Q: What chemical problem does this site on a bacterial integrase pose?

A: It mixes small hydrophobic side chains with hydroxyl groups and a glycine-containing loop. A binder must cover the greasy patches while giving hydrogen-bond partners to the polar groups it buries. All structures and binding effects here are computed, not measured.

Q: The target sequence is: MIDHESQFLDFIVHRGVGSKDVVASSPVSYISYLNSVAKLIGRDITPALLRNESDVLKIARCISGKRKPKTIQNYCTAMRQYADMVAAKGL

The starting minibinder, our first baseline, is: QIVVNMTVKSPMKPGIDLNDPDALQDLLKLLKKNMEKDPEVKRILKERGFKFKKVLVYSVTQDGDTYRFSAAVVKPGTGERLMFLVVMTIKKQ

Modelled complex:
């Protein structure tokens, strides 16, 4: 489960437009990646789980070797977007 | 919101698992390929001054062999969006 899922989708949508487009994937893809991470680690995606880059890297290390490197990279990109939302919204 | 209906022949298996990221990406690729060549989508984009460059898909729902996509075609540079509801029926090749 992804905590604040609707807020995350709104966050991604607003980041994916304009001259500073930092969104490489469709919003629906980021949701799929985060749900896959939650399943792998047996924990919900929450602000407490993904506060910053350090948290992203810890999770990436925990799941390293369980998926192909490119897949881990995609998961990290999604986790970074979520952590960016947590920081931007003071969650 | 612009509604577009399309029927697509594909070797893609019925019963796509939308929770599988790889299967989802294949489905989104199929959608974008068929949107780009769809005459109605082409006409609407030309009329509105859009080019088919960036597409953001917000949601996908499945009803049998029919998929409903909430998607935006995004204008580069400005971020202006043209919102589509694409109803895509996949027929086995």
């Amino acid at each position: 489960m992804i905590d604040h899922e609707s807020q995350f989708l709104d966050f991604i949508v607003h980041r994916g437009v304009g001259s500073k487009d930092v969104v490489a994937s469709s919003p629906v893809s980021y949701i799929s990646y985060l749900n896959s991470v939650a399943k792998l680690i047996g924990r919900d995606i929450t602000p407490a789980l993904l506060r910053n880059e350090s948290d992203v890297l810890k999770i990436a290390r925990c799941i390293s070797g369980k998926r192909k490197p490119k897949t881990i990279q995609n998961y990290c990109t999604a986790m970074r977007q979520y952590a960016d939302m947590v920081a931007a919204k003071g969650l | 919101q612009i509604v577009v209906n399309m029927t697509v022949k594909s070797p893609m298996k019925p019963g796509i698992d939308l929770n599988d990221p790889d299967a989802l990406q294949d489905l989104l690729k199929l959608l974008k390929k068929n949107m780009e060549k769809d005459p109605e989508v082409k006409r609407i984009l030309k009329e509105r001054g859009f080019k088919f460059k960036k597409v953001l898909v917000y949601s996908v729902t499945q009803d049998g062999d029919t998929y409903r996509f909430s998607a935006a075609v995004v204008k580069p540079g400005t971020g202006e969006r043209l919102m589509f509801l694409v109803v895509m029926t996949i027929k086995k090749q």

Binder residues Met12 and Asn19 sit in loops; the first has no stable contact, and the second grazes target Ser32 and Ser36. Do Met12Leu and Asn19Asp make a better or a worse binder?

A: Neither; predicted binding stays comparable, and the baseline stands. Leu12 makes no lasting contact and Asp19 only brushes target Ser32, so both seem peripheral.

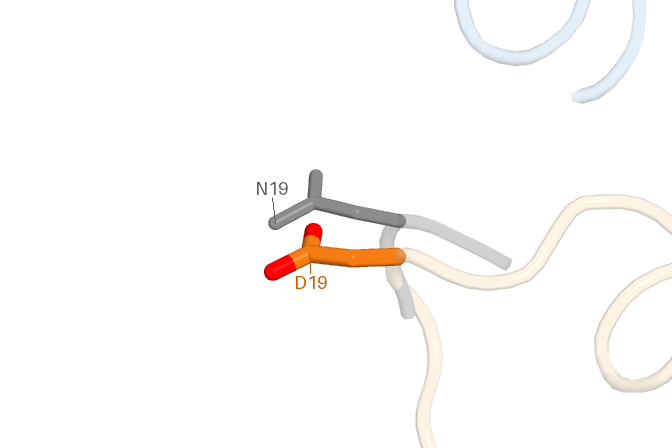
Asn19Asp is shown with no target residue nearby; close-ups colour the old side chain gray, the new one orange and target residues blue. The close-ups each come from a single predicted structure, whose polar contacts are dashed; the discussion ignores those that don't recur across predictions.

Q: Pro21, in the binder's first helix, rests on target Ser32 and Tyr33. Lys54, in its second strand, salt-bridges target Asp21 and hydrogen-bonds to the Val23 backbone. Following Pro21Leu and Lys54Arg, how does binding compare?

A: It is predicted to be worse, with no reliable pose. Proline's compact ring or lysine's reach may matter, but the effects cannot be separated.

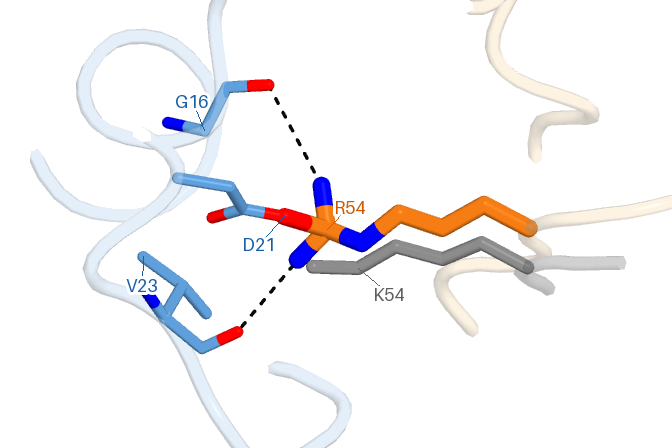
Lys54Arg is shown with target Gly16, Asp21 and Val23.

Q: Helix residue Lys32 skims target Ser26, and loop residue Gly77 skims target Gly18. Are Lys32Arg and Gly77Glu stronger, weaker or no change?

A: No change is predicted. Arg32 hydrogen-bonds to target Ser26, while Glu77 stays marginal. An exposed hydrogen bond may gain little over one to water.

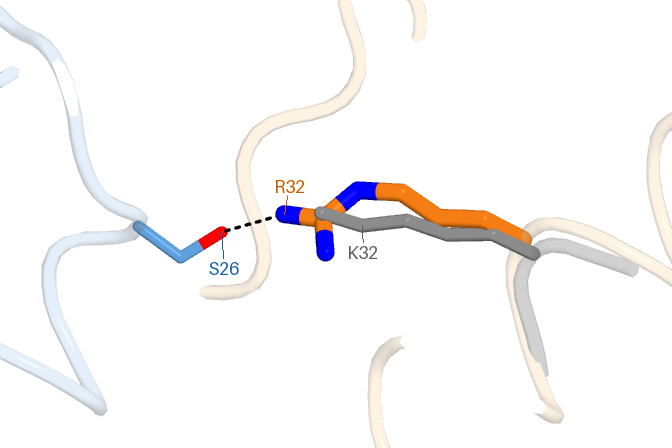
Lys32Arg is shown with target Ser26.

Q: Helix residue Leu28 leans on the target's Val28, while loop residue Thr78 has no steady partner. How do Leu28Ala and Thr78Ser change binding?

A: They sharply erode predicted binding, leaving the pose uncertain. Alanine may be too small to fill the space, though Ser78 could contribute.

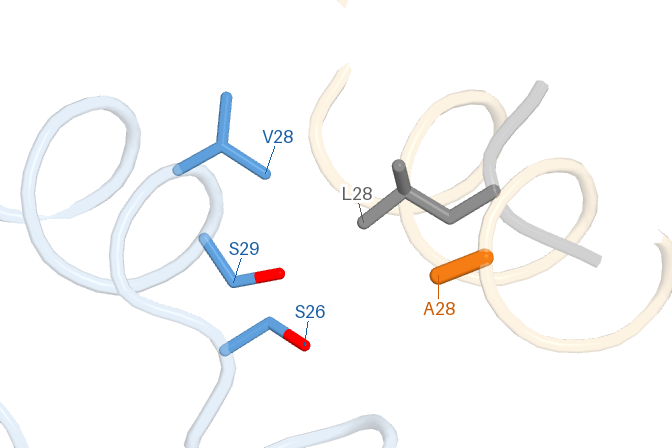
Leu28Ala is shown with target Ser26, Val28 and Ser29.

Q: Ser10, in the first strand, makes no persistent contact. Would you keep Ser10Ala or drop it?

A: Either way; predicted binding doesn't shift, so serine stays. Alanine also sits away from the target.

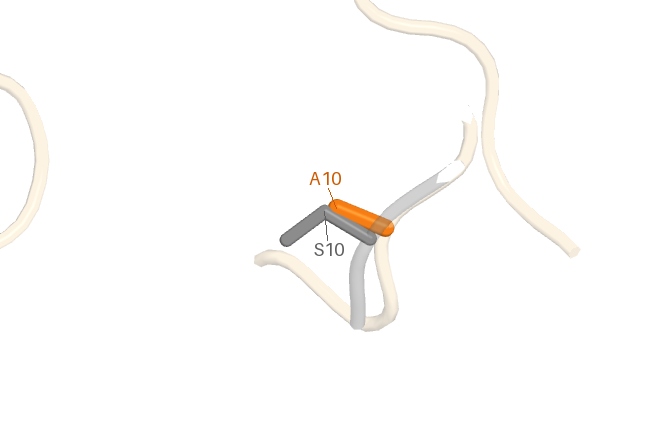
Ser10Ala is shown with no target residue nearby.

Q: Pro21 lies against target Ser32 and Tyr33, and its helix neighbour Gln25 hydrogen-bonds to target Ser29. Do Pro21Val and Gln25Phe make a better or a worse binder?

A: A much worse one in the predictions, without a dependable pose. Phenylalanine cannot replace that hydrogen bond, and valine may not fit as proline does.

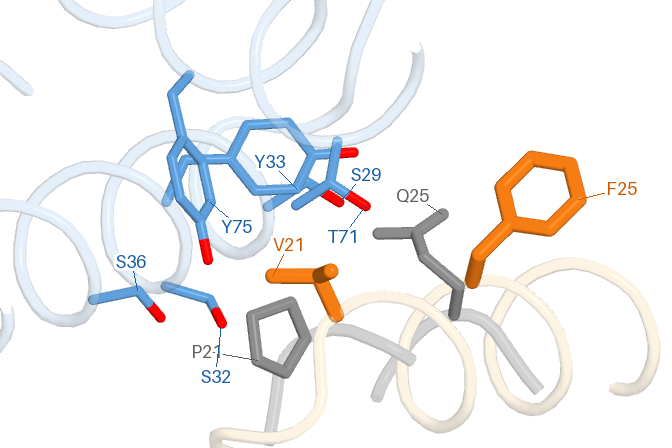
Pro21Val and Gln25Phe are shown with target Ser29, Ser32, Tyr33, Ser36, Thr71 and Tyr75.

Q: Gln25 bonds to target Ser29, and Leu28 covers target Val28. Following Gln25Asn and Leu28Val, how does the design compare?

A: It is predicted to bind far better and becomes the baseline. Asn25 keeps the bond and adds packing against target Tyr33, while binder Val28 only grazes the target. The binder's Pro21 backbone now hydrogen-bonds to target Tyr33, and its Asp22 to target Tyr33 and Thr71. The shorter side chains may together let the helix settle closer.

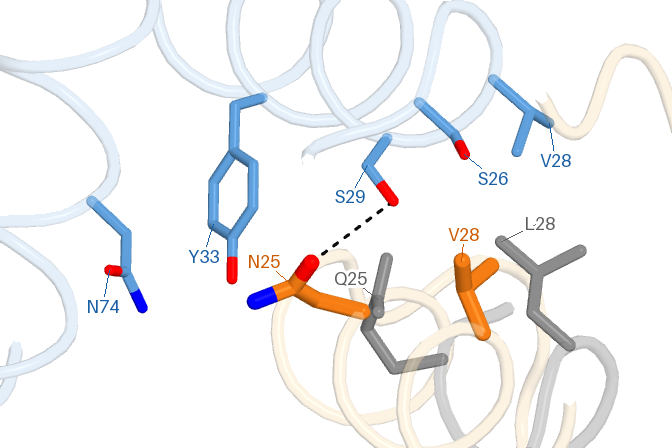
Gln25Asn and Leu28Val are shown with target Ser26, Val28, Ser29, Tyr33 and Asn74.

Q: Lys32 now hydrogen-bonds to target Ser26. Is Lys32Arg alone stronger, weaker or no change?

A: No change is computed, so lysine stays. Arginine loses that bond and just brushes target Ala24, suggesting the bond is worth little.

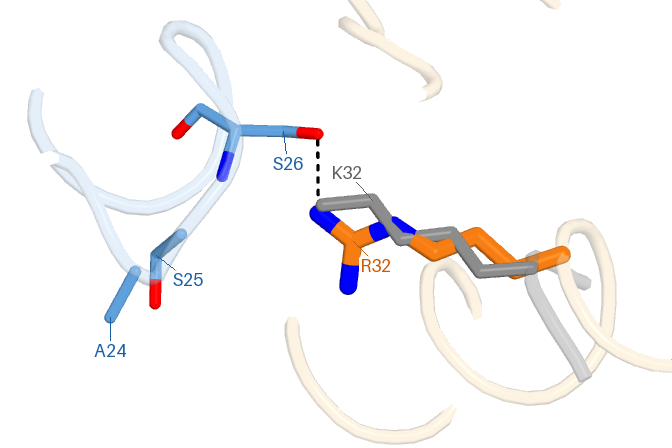
Lys32Arg is shown with target Ala24, Ser25 and Ser26.

Q: Loop residue Pro76 has no steady contact. How does Pro76Met change binding?

A: It boosts predicted binding and joins the baseline. Methionine reaches target Val17, and its flexible, nonpolar chain probably buries extra surface on that loop.

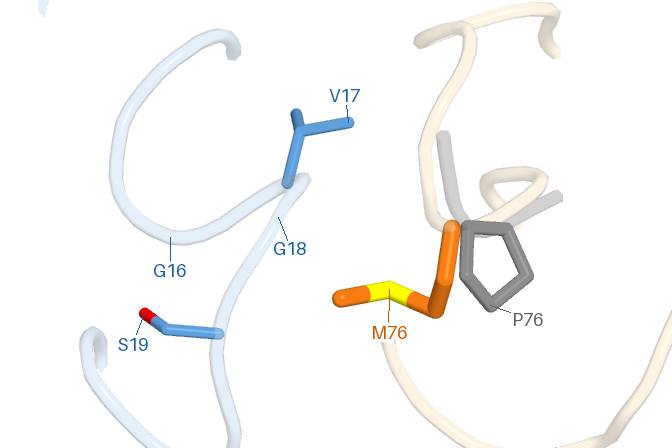
Pro76Met is shown with target Gly16, Val17, Gly18 and Ser19.

Q: Helix residue Leu24 presses on target Val28. Val57, in the second strand, packs against target Ser26 and Val28 and bonds to both through its backbone. Would you keep Leu24Phe with Val57Tyr?

A: Drop them; predicted binding suffers badly and no clear pose emerges. Aromatic rings probably crowd target Val28 and may disrupt the backbone pairing.

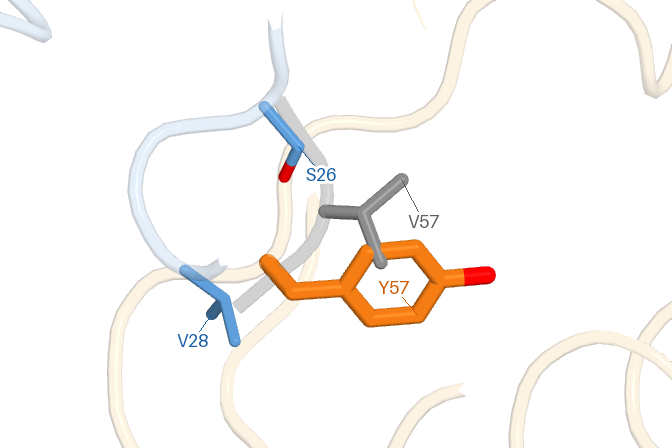
Val57Tyr is shown with target Ser26 and Val28.

Q: Leu24 contacts target Val28, and strand residue Leu56 nestles against target Val13 and Pro27. Do Leu24Tyr and Leu56Met make a better or a worse binder?

A: A far worse one is predicted, with uncertain placement. A ring at 24 is again suspect, though methionine may also fit less snugly than branched leucine.

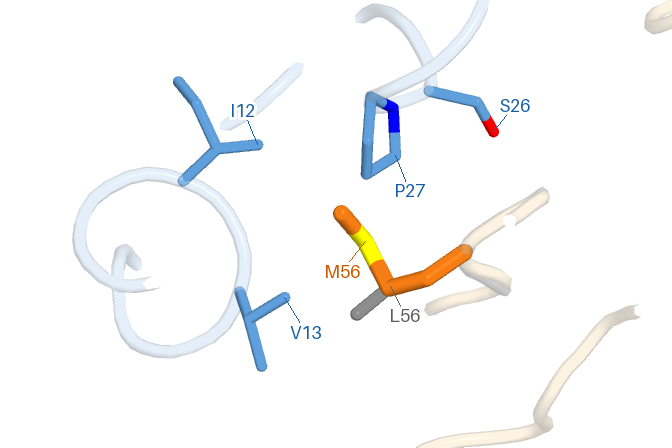
Leu56Met, overlaid on the baseline pose, is shown with target Ile12, Val13, Ser26 and Pro27.

Q: Helix residue Asp22 hydrogen-bonds to target Tyr33, Thr71 and Asn74, while Met76 touches target Val17. Following Asp22Lys and Met76Asn, how does binding compare?

A: It is expected to be much worse, and the pose is unresolved. Lysine cannot accept hydrogen bonds as aspartate does, and asparagine gives up a greasy side chain; either could be responsible.

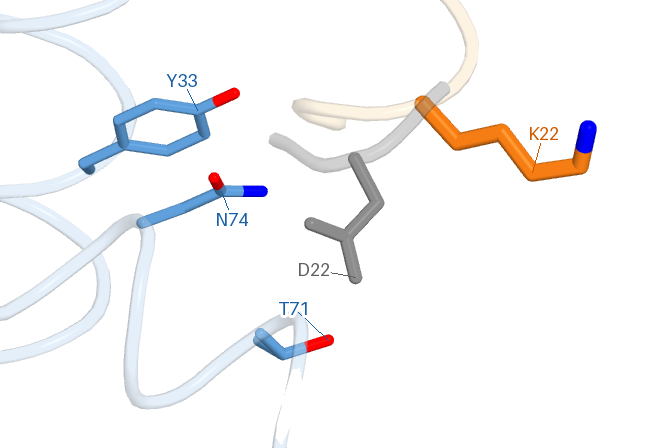
Asp22Lys is shown with target Tyr33, Thr71 and Asn74.

Q: Asn25 bonds to target Ser29 and rests on target Tyr33. Is Asn25Asp stronger, weaker or no change?

A: Much weaker, as modelled. Asp25 hydrogen-bonds to both residues, but binder Pro21 and Asp22 lose their bonds to target Tyr33, and Asp22 also releases target Thr71. Small gains along the strands and beside them do not compensate. The new carboxylate probably repels Asp22 and competes for the tyrosine.

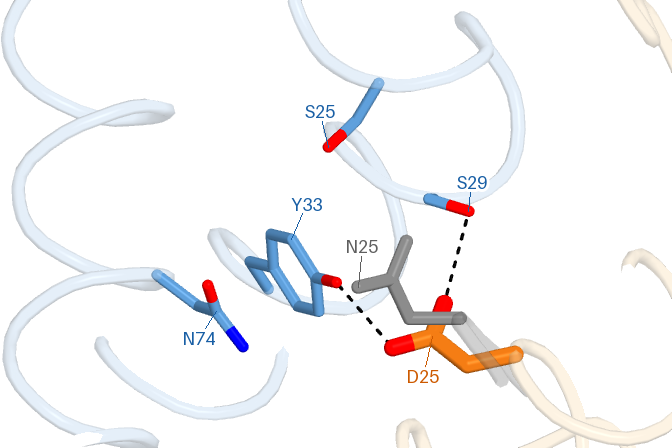
Asn25Asp is shown with target Ser25, Ser29, Tyr33 and Asn74.

Q: Lys75, in the third strand, has no lasting target contact. How does Lys75Met change binding?

A: It severely erodes predicted binding, with no trustworthy pose. The contacts do not explain why.

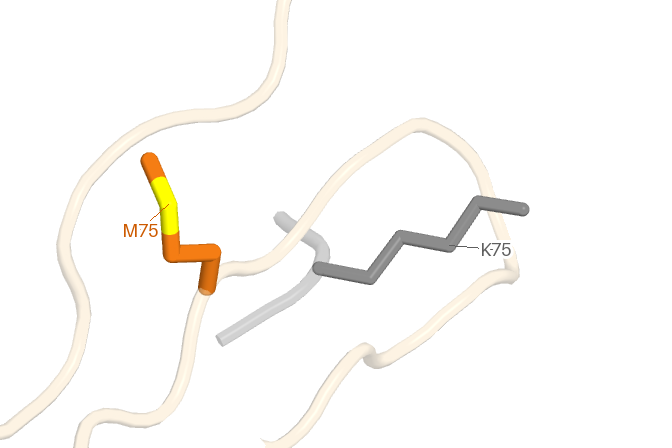
Lys75Met, overlaid on the baseline pose, is shown with no target residue nearby.

Q: Leu24 sits on target Val28, and Met76 on target Val17. Would you keep Leu24Gln with Met76Leu?

A: Drop them; predicted binding suffers. Gln24 only skims target Val28, Ser29 and Ser32, and Leu76 loses steady contact. Binder Tyr58 gains packing on target Pro27, but Lys54 and Gly77 lose their bonds to the target loop's backbone. Glutamine may be too polar, and leucine too short.

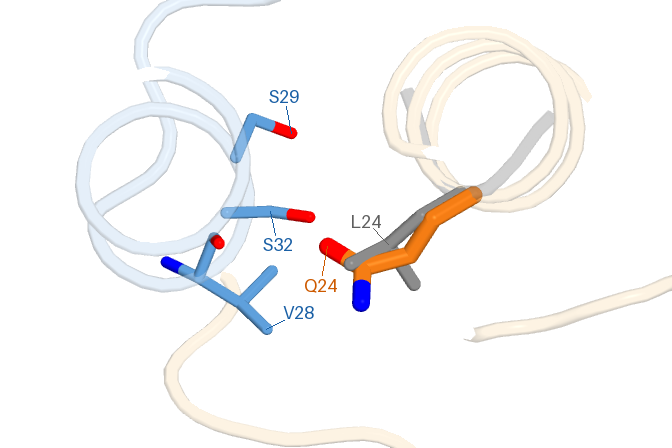
Leu24Gln is shown with target Val28, Ser29 and Ser32.

Q: Gly77 pairs backbone to backbone with target Val17, while Val87, in the fourth strand, has no stable contact. Do Gly77Lys and Val87Ile make a better or a worse binder?

A: A better one is predicted, and it becomes the baseline. Lys77 merely brushes target Gly18, and Ile87 stays out of contact. However, binder Met76 shifts from target Val17 to Gly16, Lys54 bonds to the target's Ile12 backbone, and Tyr58 meets target Pro27. The benefit seems indirect and cannot be assigned to either mutation.

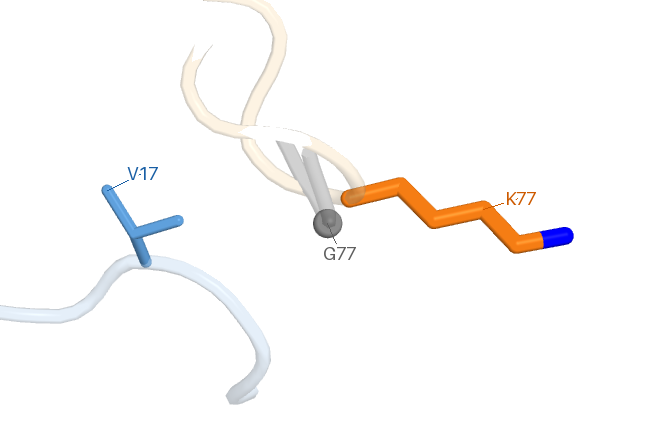
Gly77Lys is shown with target Val17.

Q: Leu24 meets target Val28, and Asn25 engages target Ser29 and Tyr33. Following Leu24Ile and Asn25Asp, how does binding compare?

A: It is computed to be far worse. Ile24 keeps its packing, but Asp25 again bonds to target Tyr33 while binder Pro21 and Asp22 lose the same bonds as before. Aspartate alone could account for this.

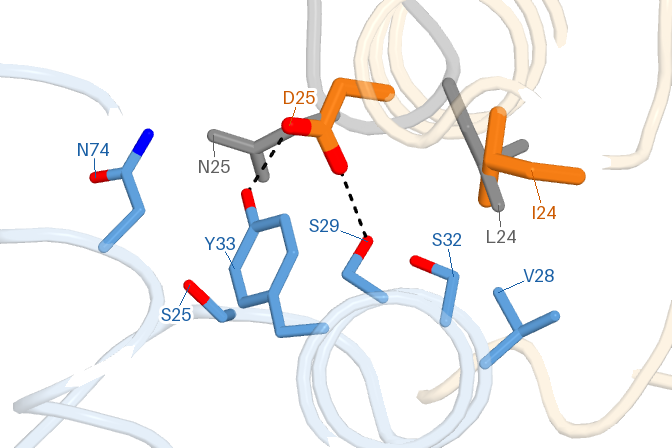
Leu24Ile and Asn25Asp are shown with target Ser25, Val28, Ser29, Ser32, Tyr33 and Asn74.

Q: Leu24 packs against target Val28; Met76 lies on target Gly16 and pairs with the Gly18 backbone. Are Leu24Tyr and Met76His stronger, weaker or no change?

A: Much weaker in the predictions, with no settled pose. Tyrosine may be too bulky and histidine too polar, but neither is isolated.

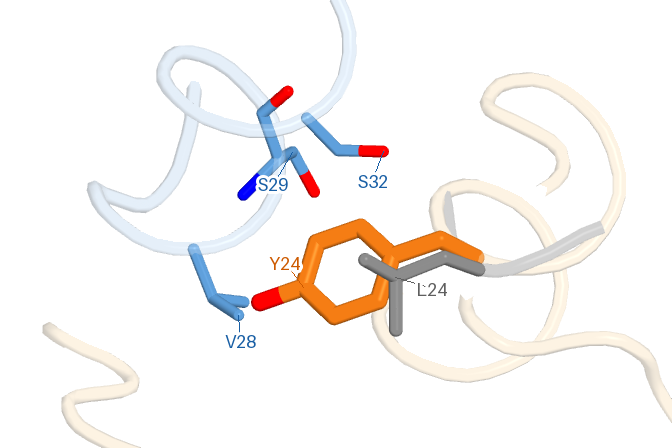
Leu24Tyr, overlaid on the baseline pose, is shown with target Val28, Ser29 and Ser32.

Q: Which design is best overall?

A: The one carrying Gln25Asn, Leu28Val, Pro76Met, Gly77Lys and Val87Ile. It is predicted to bind far better than the start, with a confidently modelled interface.

Its sequence is: QIVVNMTVKSPMKPGIDLNDPDALNDLVKLLKKNMEKDPEVKRILKERGFKFKKVLVYSVTQDGDTYRFSAAVVKMKTGERLMFLVIMTIKKQ

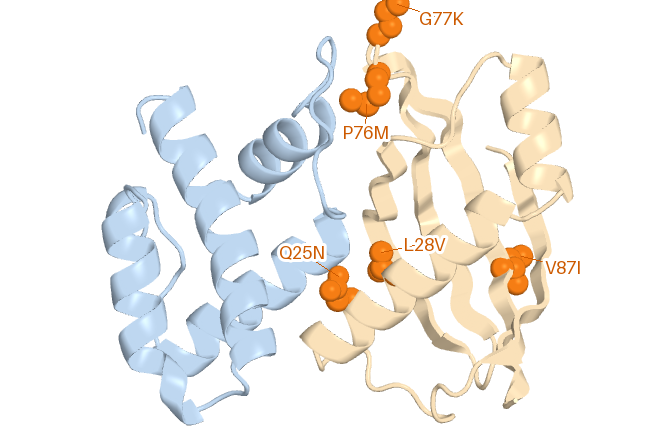
The final complex shows the target in pale blue, the binder in pale orange and the mutated side chains as orange spheres.

Q: What does this target want from a binder?

A: Along the binder's helix, the predictions favor compact Pro21, a hydrogen-bond acceptor at Asp22 and short, neutral Asn25, all gathered around target Tyr33, with valine at 28. Binder Leu24 and Val57 give target Val28 aliphatic cover, and the Val57 backbone bonds to target Ser26 and Val28. Nonpolar Leu56 and Tyr58 cover target Pro27, Lys54 donates hydrogen bonds to the target backbone, and long, flexible Met76 lies against the target's loop. Lys77 and Ile87 are favored as a pair.

The predictions argue against aspartate at 25 and methionine at 75, each harmful alone. From paired mutations only, they also discourage aromatics at 24, 25 or 57, replacing Pro21, lysine at 22, alanine at 28 and polar residues at 24 or 76.